Mutating an antibody Fv against the copper chaperone CopZ

The target was the copper chaperone CopZ from Syntrophothermus.

Target sequence: MSEYKACQKATVKVVNVEGDSICERRKDHMKSMVLKVRGMTCMHCKANVEQALMQMSGVKEAEVHLQKGEVSVTFDDAVVDLEEIREEIEEIGYEVEG

Starting Fv, numbered sequentially along each chain: VH: QVQLVQSGAEVKKPGSSVKVSCKASGGSISFFSISWVRQAPGQGLEWMGWIVAFNGNTNYAQKFQGRVIITADESSNTAYMELNSLKSEDTAVYYCAKIGPRVLIGGRERRIGGFGIWGQGTMVTVSS VL: DIVLTQTPLSLPVSLGDQASISCRSSQSVLYSGGKNDFHWYLQKPGQSPKLLIYKVSYRFSGVPDRFSGSGSGTDFTLKISRVEAEDLGVYFCSQRVSPLRTTFGAGTKLELK

Predicted structure:
């Protein structure tokens, strides 16, 4: 009797056409967004915002583009959503547009 | 668990200044904002402003703009609120407060948005 | 800034009564598809305020289920199904507005008749 494999974070258990349980990647849970952010005017703003976002569960990538006033994020939307990412940026004193 | 402990009560004369401290423990003020809220005797709560320590960003309520200075010292993990040109109307309990902690809602970690953590309050009395 | 208007300002009750407190905002502050950043606090005599209800309807840790919050847009309500002695005190509504500014209502004193 085969043992069911414990599914890792980005996968879910599904049943295939032969009735076997297998782990399959979660459909389309990785999202990428660009946020317009005001108030990032200091020398260390890039590193601080990136560090704060990268500490969040489910955030895979975060990059601040100071000249554009933008934050690019890639995240697992089964774990974290855009509202939580917005709130993290706002909590440290920046304004997220839109 | 973050805790906020404030400096002791003060008695001040009109025209002077007061500086109240708010020391955090159980977490670094570098990673969250600290708000200041006051309450005159028998009155409601008034939000005064906030600071984010790592970048020094502040936001002040319009009523206090020009009289309040909120600062922070990351090395002592302490925020400060200074109120200048004191009047008898500034007699109040002054609180520091922090949003949080995070909670699980629908299996997702979220900020609560409300002030879940408060200091014990500092009575400031302004009298002739 | 937003003005929050609480009614009533004083609410005399007997223990075991239901209680209902209203808070009206001068303008709607909604994030797209999200809940209002609207909260209720209880302050007992000689104590700091304590968070009771956050984001309109969620009970904070340790808050009994006799407390419930509801509302949307500009109108919000706190209800207590059966008032107990420990519930006496002053209730404040609060709303955060962009950019992260906070406003409090004037308070509602829940007191014995």
């Amino acid at each position: 009797m085969s043992e069911y494999k414990a599914c890792q974070k980005a996968t879910v258990k599904v049943v295939n056409v032969e009735g076997d349980s297998i782990c399959e990647r979660r459909k389309d849970h990785m999202k990428s967004m660009v946020l317009k952010v005001r108030g990032m005017t200091c020398m260390h703003c890039k590193a601080n915002v990136e560090q704060a976002l990268m500490q969040m569960s489910g955030v895979k990538e975060a990059e601040v583009h100071l000249q554009k006033g933008e934050v690019s994020v890639t995240f697992d939307d089964a774990v974290v959503d855009l509202e939580e990412i917005r709130e993290e940026i706002e909590e440290i004193g920046y304004e997220v547009e839109g | 668990q973050v805790q906020l402990v404030q400096s002791g009560a003060e008695v001040k004369k009109p025209g002077s200044s007061v500086k109240v401290s708010c020391k955090a423990s159980g977490g670094s003020i570098s990673f969250f904002s600290i708000s200041w809220v006051r309450q005159a005797p028998g009155q409601g709560l008034e939000w005064m402003g906030w600071i984010v320590a790592f970048n020094g960003n502040t936001n002040y309520a319009q009523k206090f703009q020009g009289r309040v200075i909120i600062t922070a010292d990351e090395s002592s993990n302490t925020a400060y609120m200074e109120l200048n040109s004191l009047k008898s109307e500034d007699t109040a309990v002054y609180y520091c407060a922090k949003i949080g902690p995070r909670v699980l809602i629908g299996g997702r970690e979220r900020r609560i948005g409300g002030f879940g953590i408060w200091g014990q309050g500092t009575m400031v009395t302004v009298s002739s | 800034d937003i003005v929050l208007t609480q009614t009533p300002l004083s609410l005399p009750v007997s223990l075991g009564d239901q209680a209902s407190i209203s808070c009206r905002s001068s303008q709607s502050v909604l994030y797209s598809g999200g809940k209002n950043d609207f909260h209720w606090y209880l302050q007992k005599p000689g104590q700091s305020p304590k968070l009771l209800i956050y984001k309109v309807s969620y009970r904070f840790s340790g808050v009994p289920d006799r407390f419930s919050g509801s509302g949307s847009g500009t109108d919000f309500t706190l209800k207590i199904s059966r008032v107990e002695a420990e519930d006496l005190g002053v209730y404040f509504c609060s709303q955060r507005v962009s950019p992260l500014r906070t406003t409090f209502g004037a308070g509602t004193k829940l007191e014995l008749k």

All structures and changes in binding described here came from computation, not measurement.

1. Mutating VL Ser98 to Ala made no appreciable difference to the prediction, and the starting design stayed. The serine, in CDR-L3, had only grazed target Glu95 and the alanine made no lasting contact, so the hydroxyl seemed dispensable.

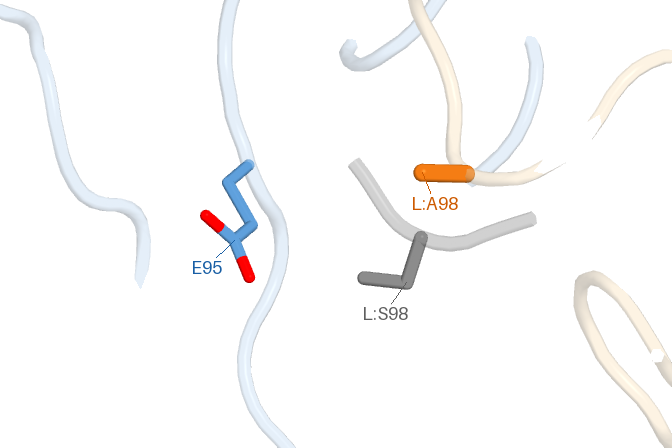
VL Ser98 to Ala near target Glu95, with the old side chain gray, the new one orange and target residues blue. Throughout, dashed lines are the polar contacts of just the one model drawn; some don't hold up in repeat predictions, and the text doesn't count them.

2. VH Ser33 to Trp with VL Tyr31 to Gln was expected to hurt and was discarded. The serine, in CDR-H1, had hydrogen-bonded to target Glu91, while the tyrosine, in CDR-L1, had brushed target Glu90. The variant could not be placed reliably. Tryptophan may have crowded a small polar site, though either mutation could have been responsible.

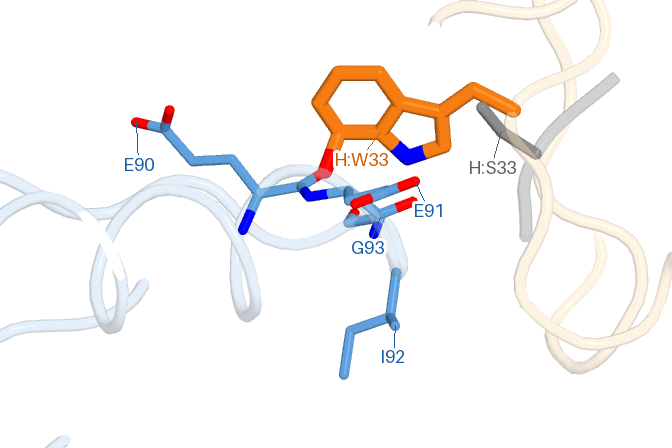
VH Ser33 to Trp with target Glu90, Glu91, Ile92 and Gly93.

3. VH Asn57 to Asp with VL Arg96 to Ile came out behind the starting design, with no dependable modelled complex. The asparagine, in CDR-H2, had skimmed target Gly93 and Tyr94; the arginine, in CDR-L3, had formed a salt bridge with target Glu91. Both mutations made the binder more negative, plausibly a poor match for this acidic surface.

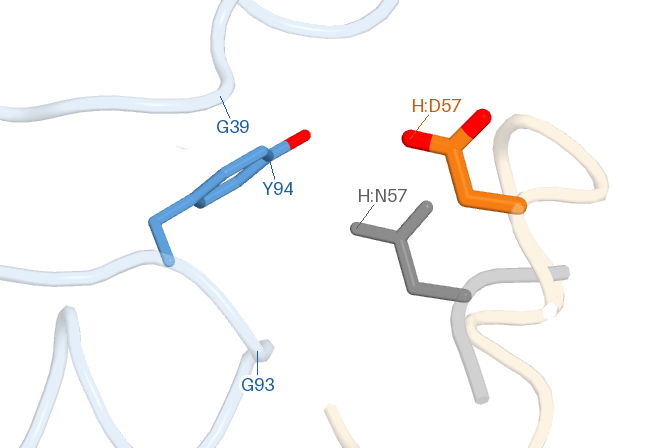
VH Asn57 to Asp with target Gly39, Gly93 and Tyr94.

4. VH Ile99 to Arg was favored by the calculation and became the best design so far. In CDR-H3, the isoleucine had hardly reached target Glu91, whereas arginine packed against it and formed salt bridges with target Glu87 and Glu91. A long, positive side chain apparently suited these helical glutamates. The loop also gained packing on target Met56 and lost some contacts, including a salt bridge to target Asp81.

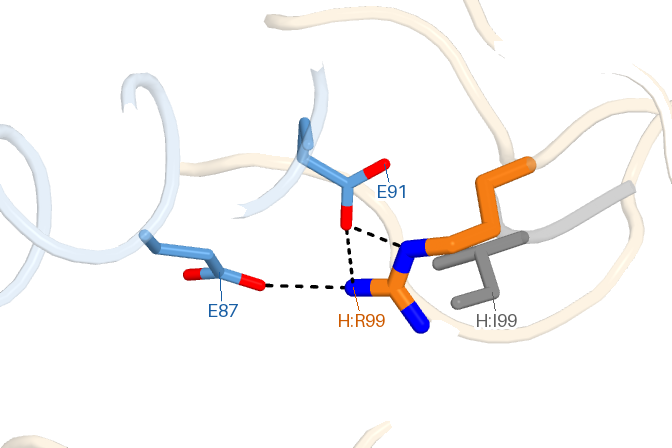
VH Ile99 to Arg with target Glu87 and Glu91.

5. VH Asn57 to Lys came out level with the best design so far and was not kept. Lysine lay against target Gly93 and Tyr94, where asparagine had only grazed the glycine. It found no acidic partner, which may explain why the added charge brought nothing.

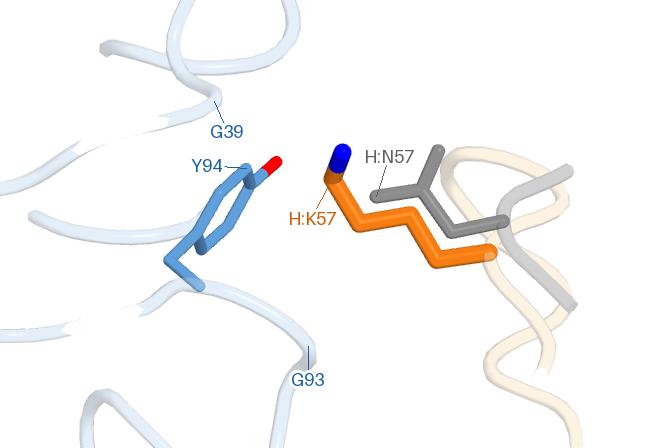
VH Asn57 to Lys with target Gly39, Gly93 and Tyr94.

6. VH Arg99 to Tyr with VL Gly33 to Thr was expected neither to help nor to hurt, so the arginine stayed. Tyrosine gave up the salt bridges and scarcely met target Glu91. However, threonine turned a glancing contact with target Glu83 into packing, and VH Arg110 regained its salt bridge to target Asp81. Such gains may have offset the loss.

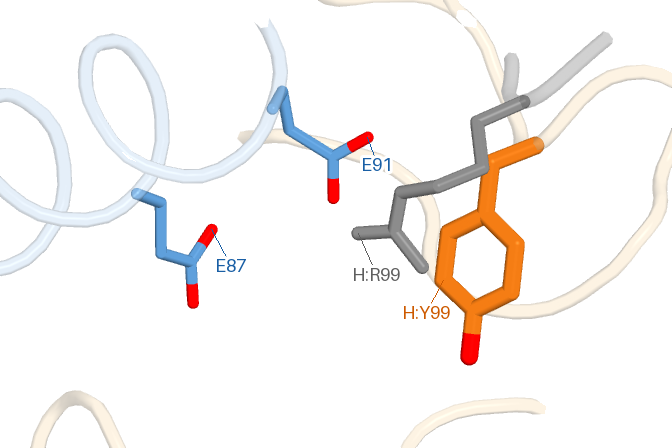
VH Arg99 to Tyr with target Glu87 and Glu91.

7. The calculation disfavored VH Val52 to Leu with VL Gly33 to Leu, and the pair was dropped. The valine, in CDR-H2, had packed against target Ile92, and the glycine had lain at the edge of target Glu83. No reliable complex emerged; added bulk at either site may have spoiled the fit.

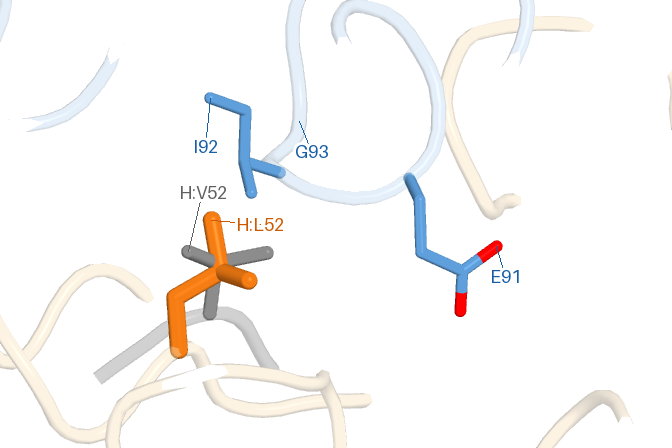
VH Val52 to Leu with target Glu91, Ile92 and Gly93.

8. VH Gly107 to Ile left the prediction about where it was and was not adopted. Like the glycine, this CDR-H3 isoleucine only brushed target Ala78 and Val79, so its hydrophobic surface went largely unused. Elsewhere, a hydrogen bond to target Glu91 appeared and packing on target Met56 disappeared.

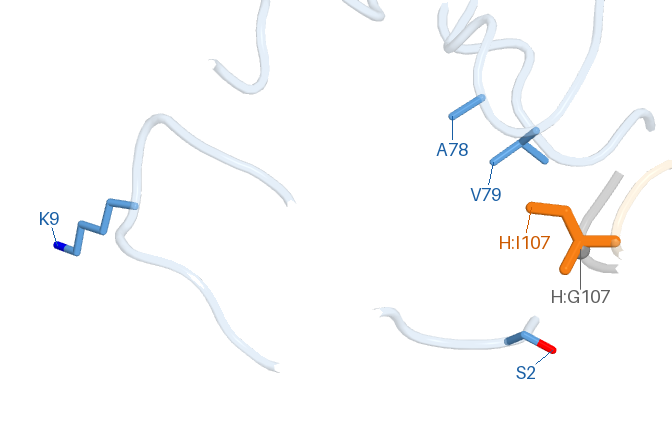
VH Gly107 to Ile with target Ser2, Lys9, Ala78 and Val79.

9. VH Val52 to Ile with VH Arg102 to Phe was expected to give a weaker binder and was set aside. Its placement on the target was uncertain. The arginine, in CDR-H3, had packed on target Met56 and Glu88 and paired with the latter's charge, which phenylalanine cannot do. Enlarging the valine beside target Ile92 may also have contributed.

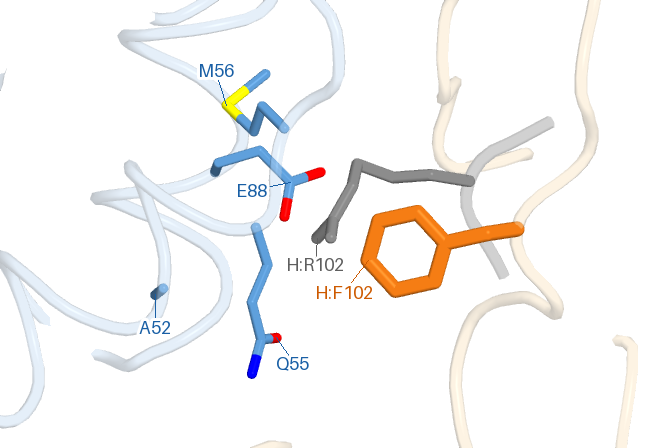
VH Arg102 to Phe, with the variant laid onto the earlier design's pose, beside target Ala52, Gln55, Met56 and Glu88.

10. VH Arg110 to Ile with VL Ser98 to Ala came out far ahead in the prediction, and both were carried forward. Isoleucine gave up a salt bridge and merely grazed target Glu84, while alanine brushed target Glu90. Meanwhile, VH Ser33 gained backbone and side-chain hydrogen bonds to target Glu91, suggesting that the Fv sat better. The alanine had been neutral in round 1, but the isoleucine was never tested alone.

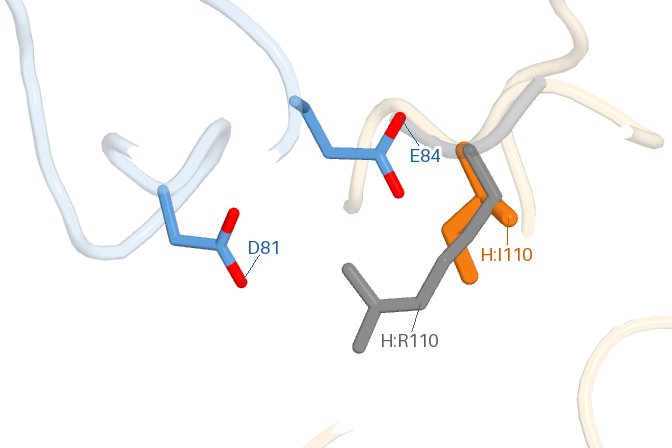
VH Arg110 to Ile with target Asp81 and Glu84.

11. VH Phe32 to Tyr with VH Glu109 to Asp was expected to help and gave the new best design so far. Either aromatic ring only skimmed target Glu91. The shorter aspartate, in CDR-H3, lost contact with target Met56 and a hydrogen bond to the target Ser57 side chain. It retained packing on target Ser57 and Val80 and hydrogen bonds to the backbone of target Ser57 and Val79. VL Leu100 gained packing on target Glu91, but the contacts did not clearly explain the improvement.

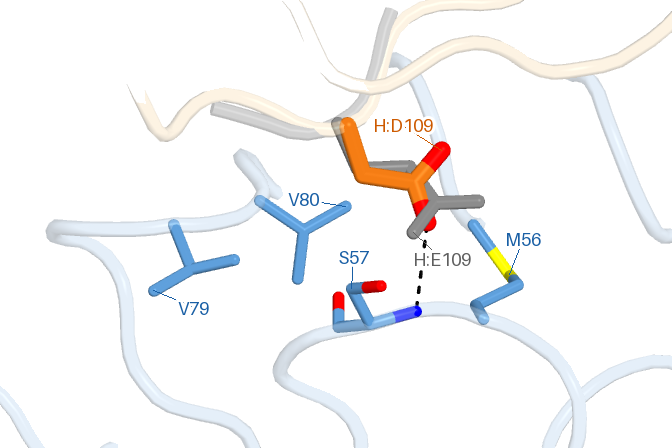
VH Glu109 to Asp with target Met56, Ser57, Val79 and Val80.

12. With VL Tyr31 to His, predicted binding was essentially unchanged, and the tyrosine stayed. Histidine packed on target Glu83, replacing light contacts with target Glu83, Arg86 and Glu87. The position appeared to be peripheral.

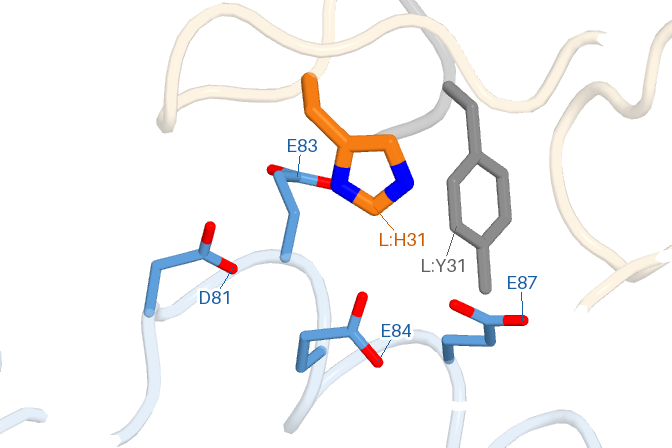
VL Tyr31 to His, with the old binder laid onto the new pose, near target Asp81, Glu83, Glu84 and Glu87.

13. VH Gly113 to Met was strongly disfavored by the calculation and was rejected. Methionine packed on target Glu87, which the CDR-H3 glycine had barely reached. Despite other new contacts, VH Val52 lost its packing on target Gly93, and VH Asn57 lost hydrogen bonds to the backbone of target Gly39 and Gly93. The added bulk probably shifted the Fv or reshaped the loop.

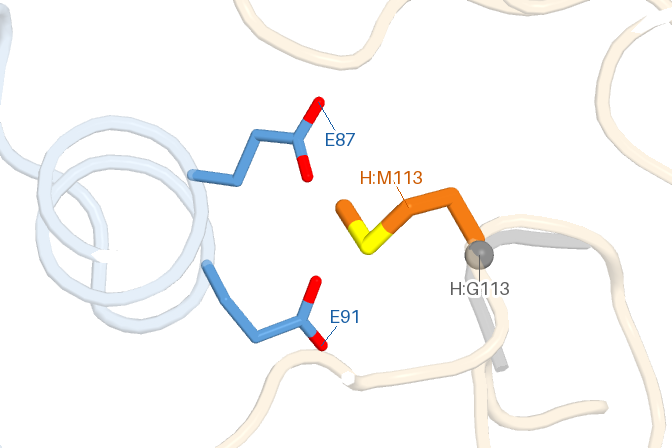
VH Gly113 to Met with target Glu87 and Glu91.

14. VH Ser33 to Arg with VH Asp109 to Thr fell far behind in the prediction and was not retained. Threonine preserved most of the aspartate's contacts. Arginine, however, exchanged the serine's hydrogen bonds to target Glu91 for a bond to the backbone of target Glu90, and CDR-H2 lost packing on target Asn48, Ile92 and Gly93. As in round 2, crowding at VH position 33 was plausible but not isolated.

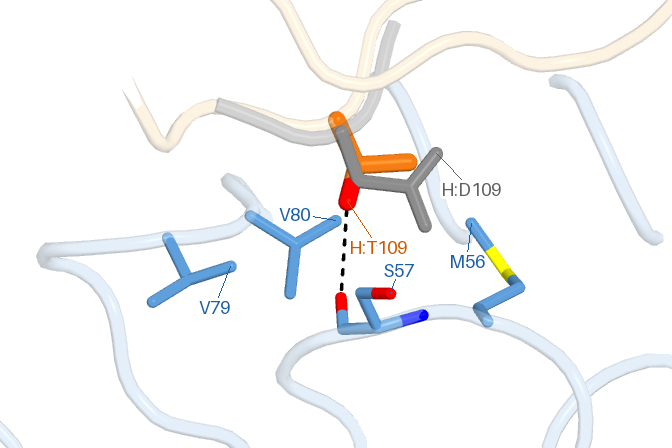
VH Asp109 to Thr with target Met56, Ser57, Val79 and Val80.

15. VH Trp50 to Asn with VH Asn55 to Ser was expected to give a much weaker binder, and neither was kept. The tryptophan had covered target Gly93, and the asparagine had hydrogen-bonded to target Tyr94 and the backbone of target Ile92. Neither smaller residue held a contact, and VH Ser33 also lost bonds to target Glu91. Together, the mutations seemed to loosen the hold of CDR-H2.

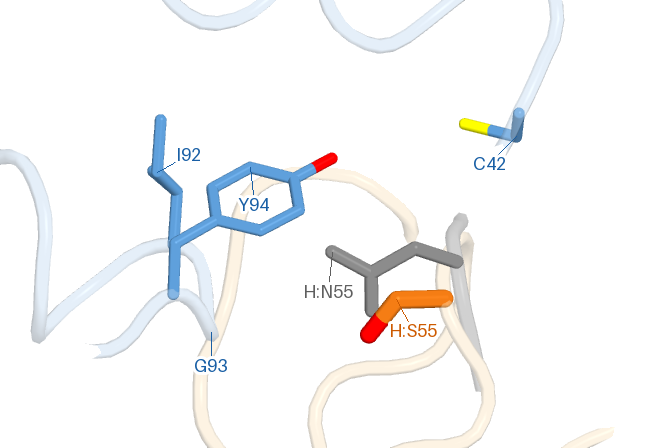
VH Asn55 to Ser with target Cys42, Ile92, Gly93 and Tyr94.

16. VH Phe31 to Asp with VL Tyr31 to Arg was expected to hurt greatly and was discarded. Arginine formed salt bridges with target Glu83 and Glu90, and other VL residues added more. Yet aspartate lost the phenylalanine's packing on target Asn48, and the backbone of VH Ser33 lost its bonds to target Glu91. The extra charge pairs apparently could not make up for a poorer VH fit.

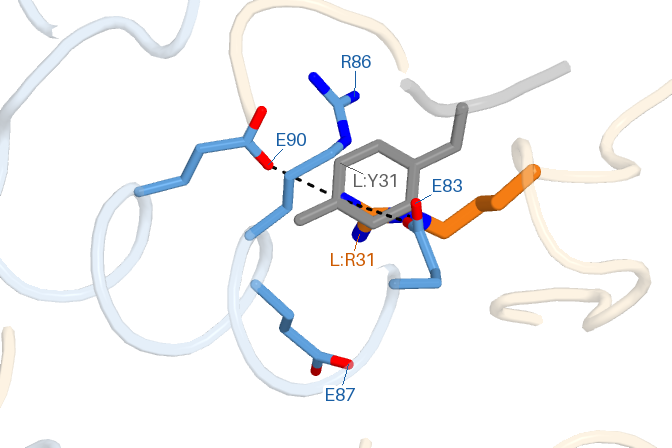
VL Tyr31 to Arg with target Glu83, Arg86, Glu87 and Glu90.

17. The calculation had no clear preference for VL Tyr31 to Leu with VL Asp37 to Ser, so the best design so far stood. Neither new residue kept a contact. Serine removed a negative charge near target Glu87, but any relief may have been cancelled by losses elsewhere, including VH Phe54 packing on target Ile92.

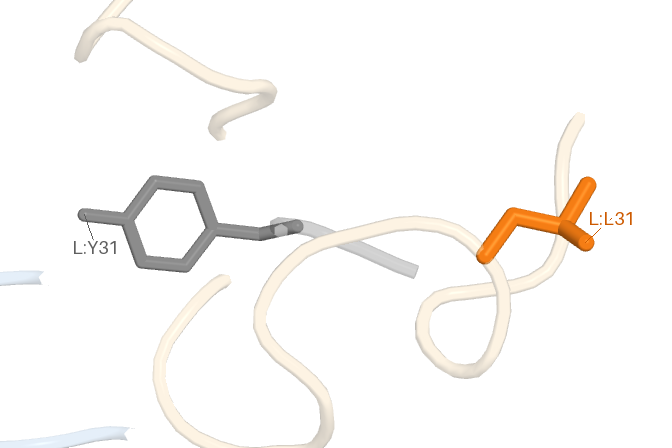
VL Tyr31 to Leu, with the old binder laid onto the new pose and no target residue close enough to be drawn.

18. VH Leu104 to Phe with VL Tyr31 to Leu also came out about even and was not adopted. Phenylalanine packed on target Ser57 and leucine on target Glu83, where both predecessors had made only light contact. CDR-L3 lost packing on target Glu87 and Glu91, so contacts seemed to be traded without net gain.

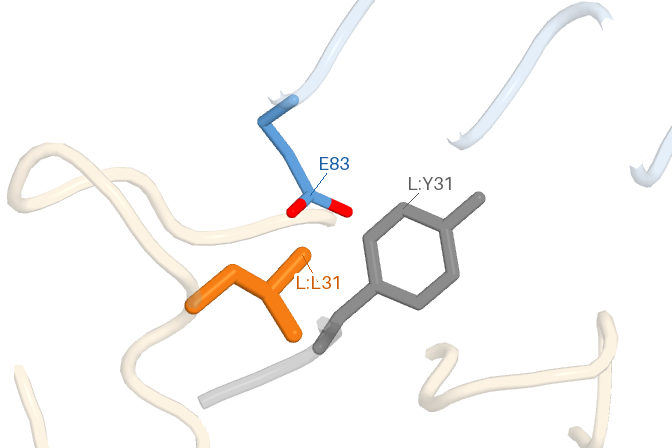
VL Tyr31 to Leu, with the old binder laid onto the new pose, beside target Glu83.

The best design overall came from round 11 and carried VH Phe32 to Tyr, VH Ile99 to Arg, VH Glu109 to Asp, VH Arg110 to Ile and VL Ser98 to Ala. It had a confidently modelled interface and was expected to be a far stronger binder than the starting Fv.

Final sequence: VH: QVQLVQSGAEVKKPGSSVKVSCKASGGSISFYSISWVRQAPGQGLEWMGWIVAFNGNTNYAQKFQGRVIITADESSNTAYMELNSLKSEDTAVYYCAKRGPRVLIGGRDIRIGGFGIWGQGTMVTVSS VL: DIVLTQTPLSLPVSLGDQASISCRSSQSVLYSGGKNDFHWYLQKPGQSPKLLIYKVSYRFSGVPDRFSGSGSGTDFTLKISRVEAEDLGVYFCSQRVAPLRTTFGAGTKLELK

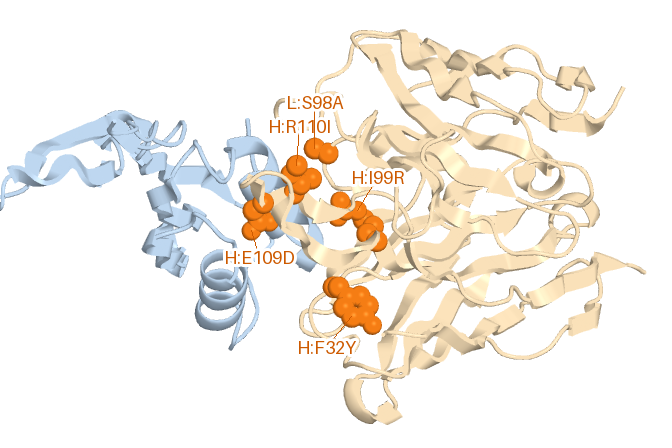
The final complex, with the target pale blue, the binder pale orange and side chains that differ from the start as orange spheres.

The predictions favored positive side chains that reached the target's helical Glu84, Glu87, Glu88, Glu90 and Glu91, supplied by VH Arg99, VH Arg102, VL Lys55 and VL Arg96, along with VH Arg111. They also favored a close fit around target residues 91 to 94: a small hydrogen-bonding serine at VH 33, hydrophobic packing from VH Trp50, Val52 and Phe54, and amides at VH 55 and 57 that could bond to the target's backbone. At the edges, VH Phe31 rested on target Asn48, and the short VH Asp109 bonded to the loops at target Ser57 and Val79.

The clearest thing to avoid was bulk at VH Gly113. Paired mutations also argued, less directly, against enlarging VH Ser33 or Val52 and against shrinking VH Trp50 and Asn55. Extra packing or salt bridges at the rim brought no predicted benefit when the fit around target residues 91 to 94 suffered.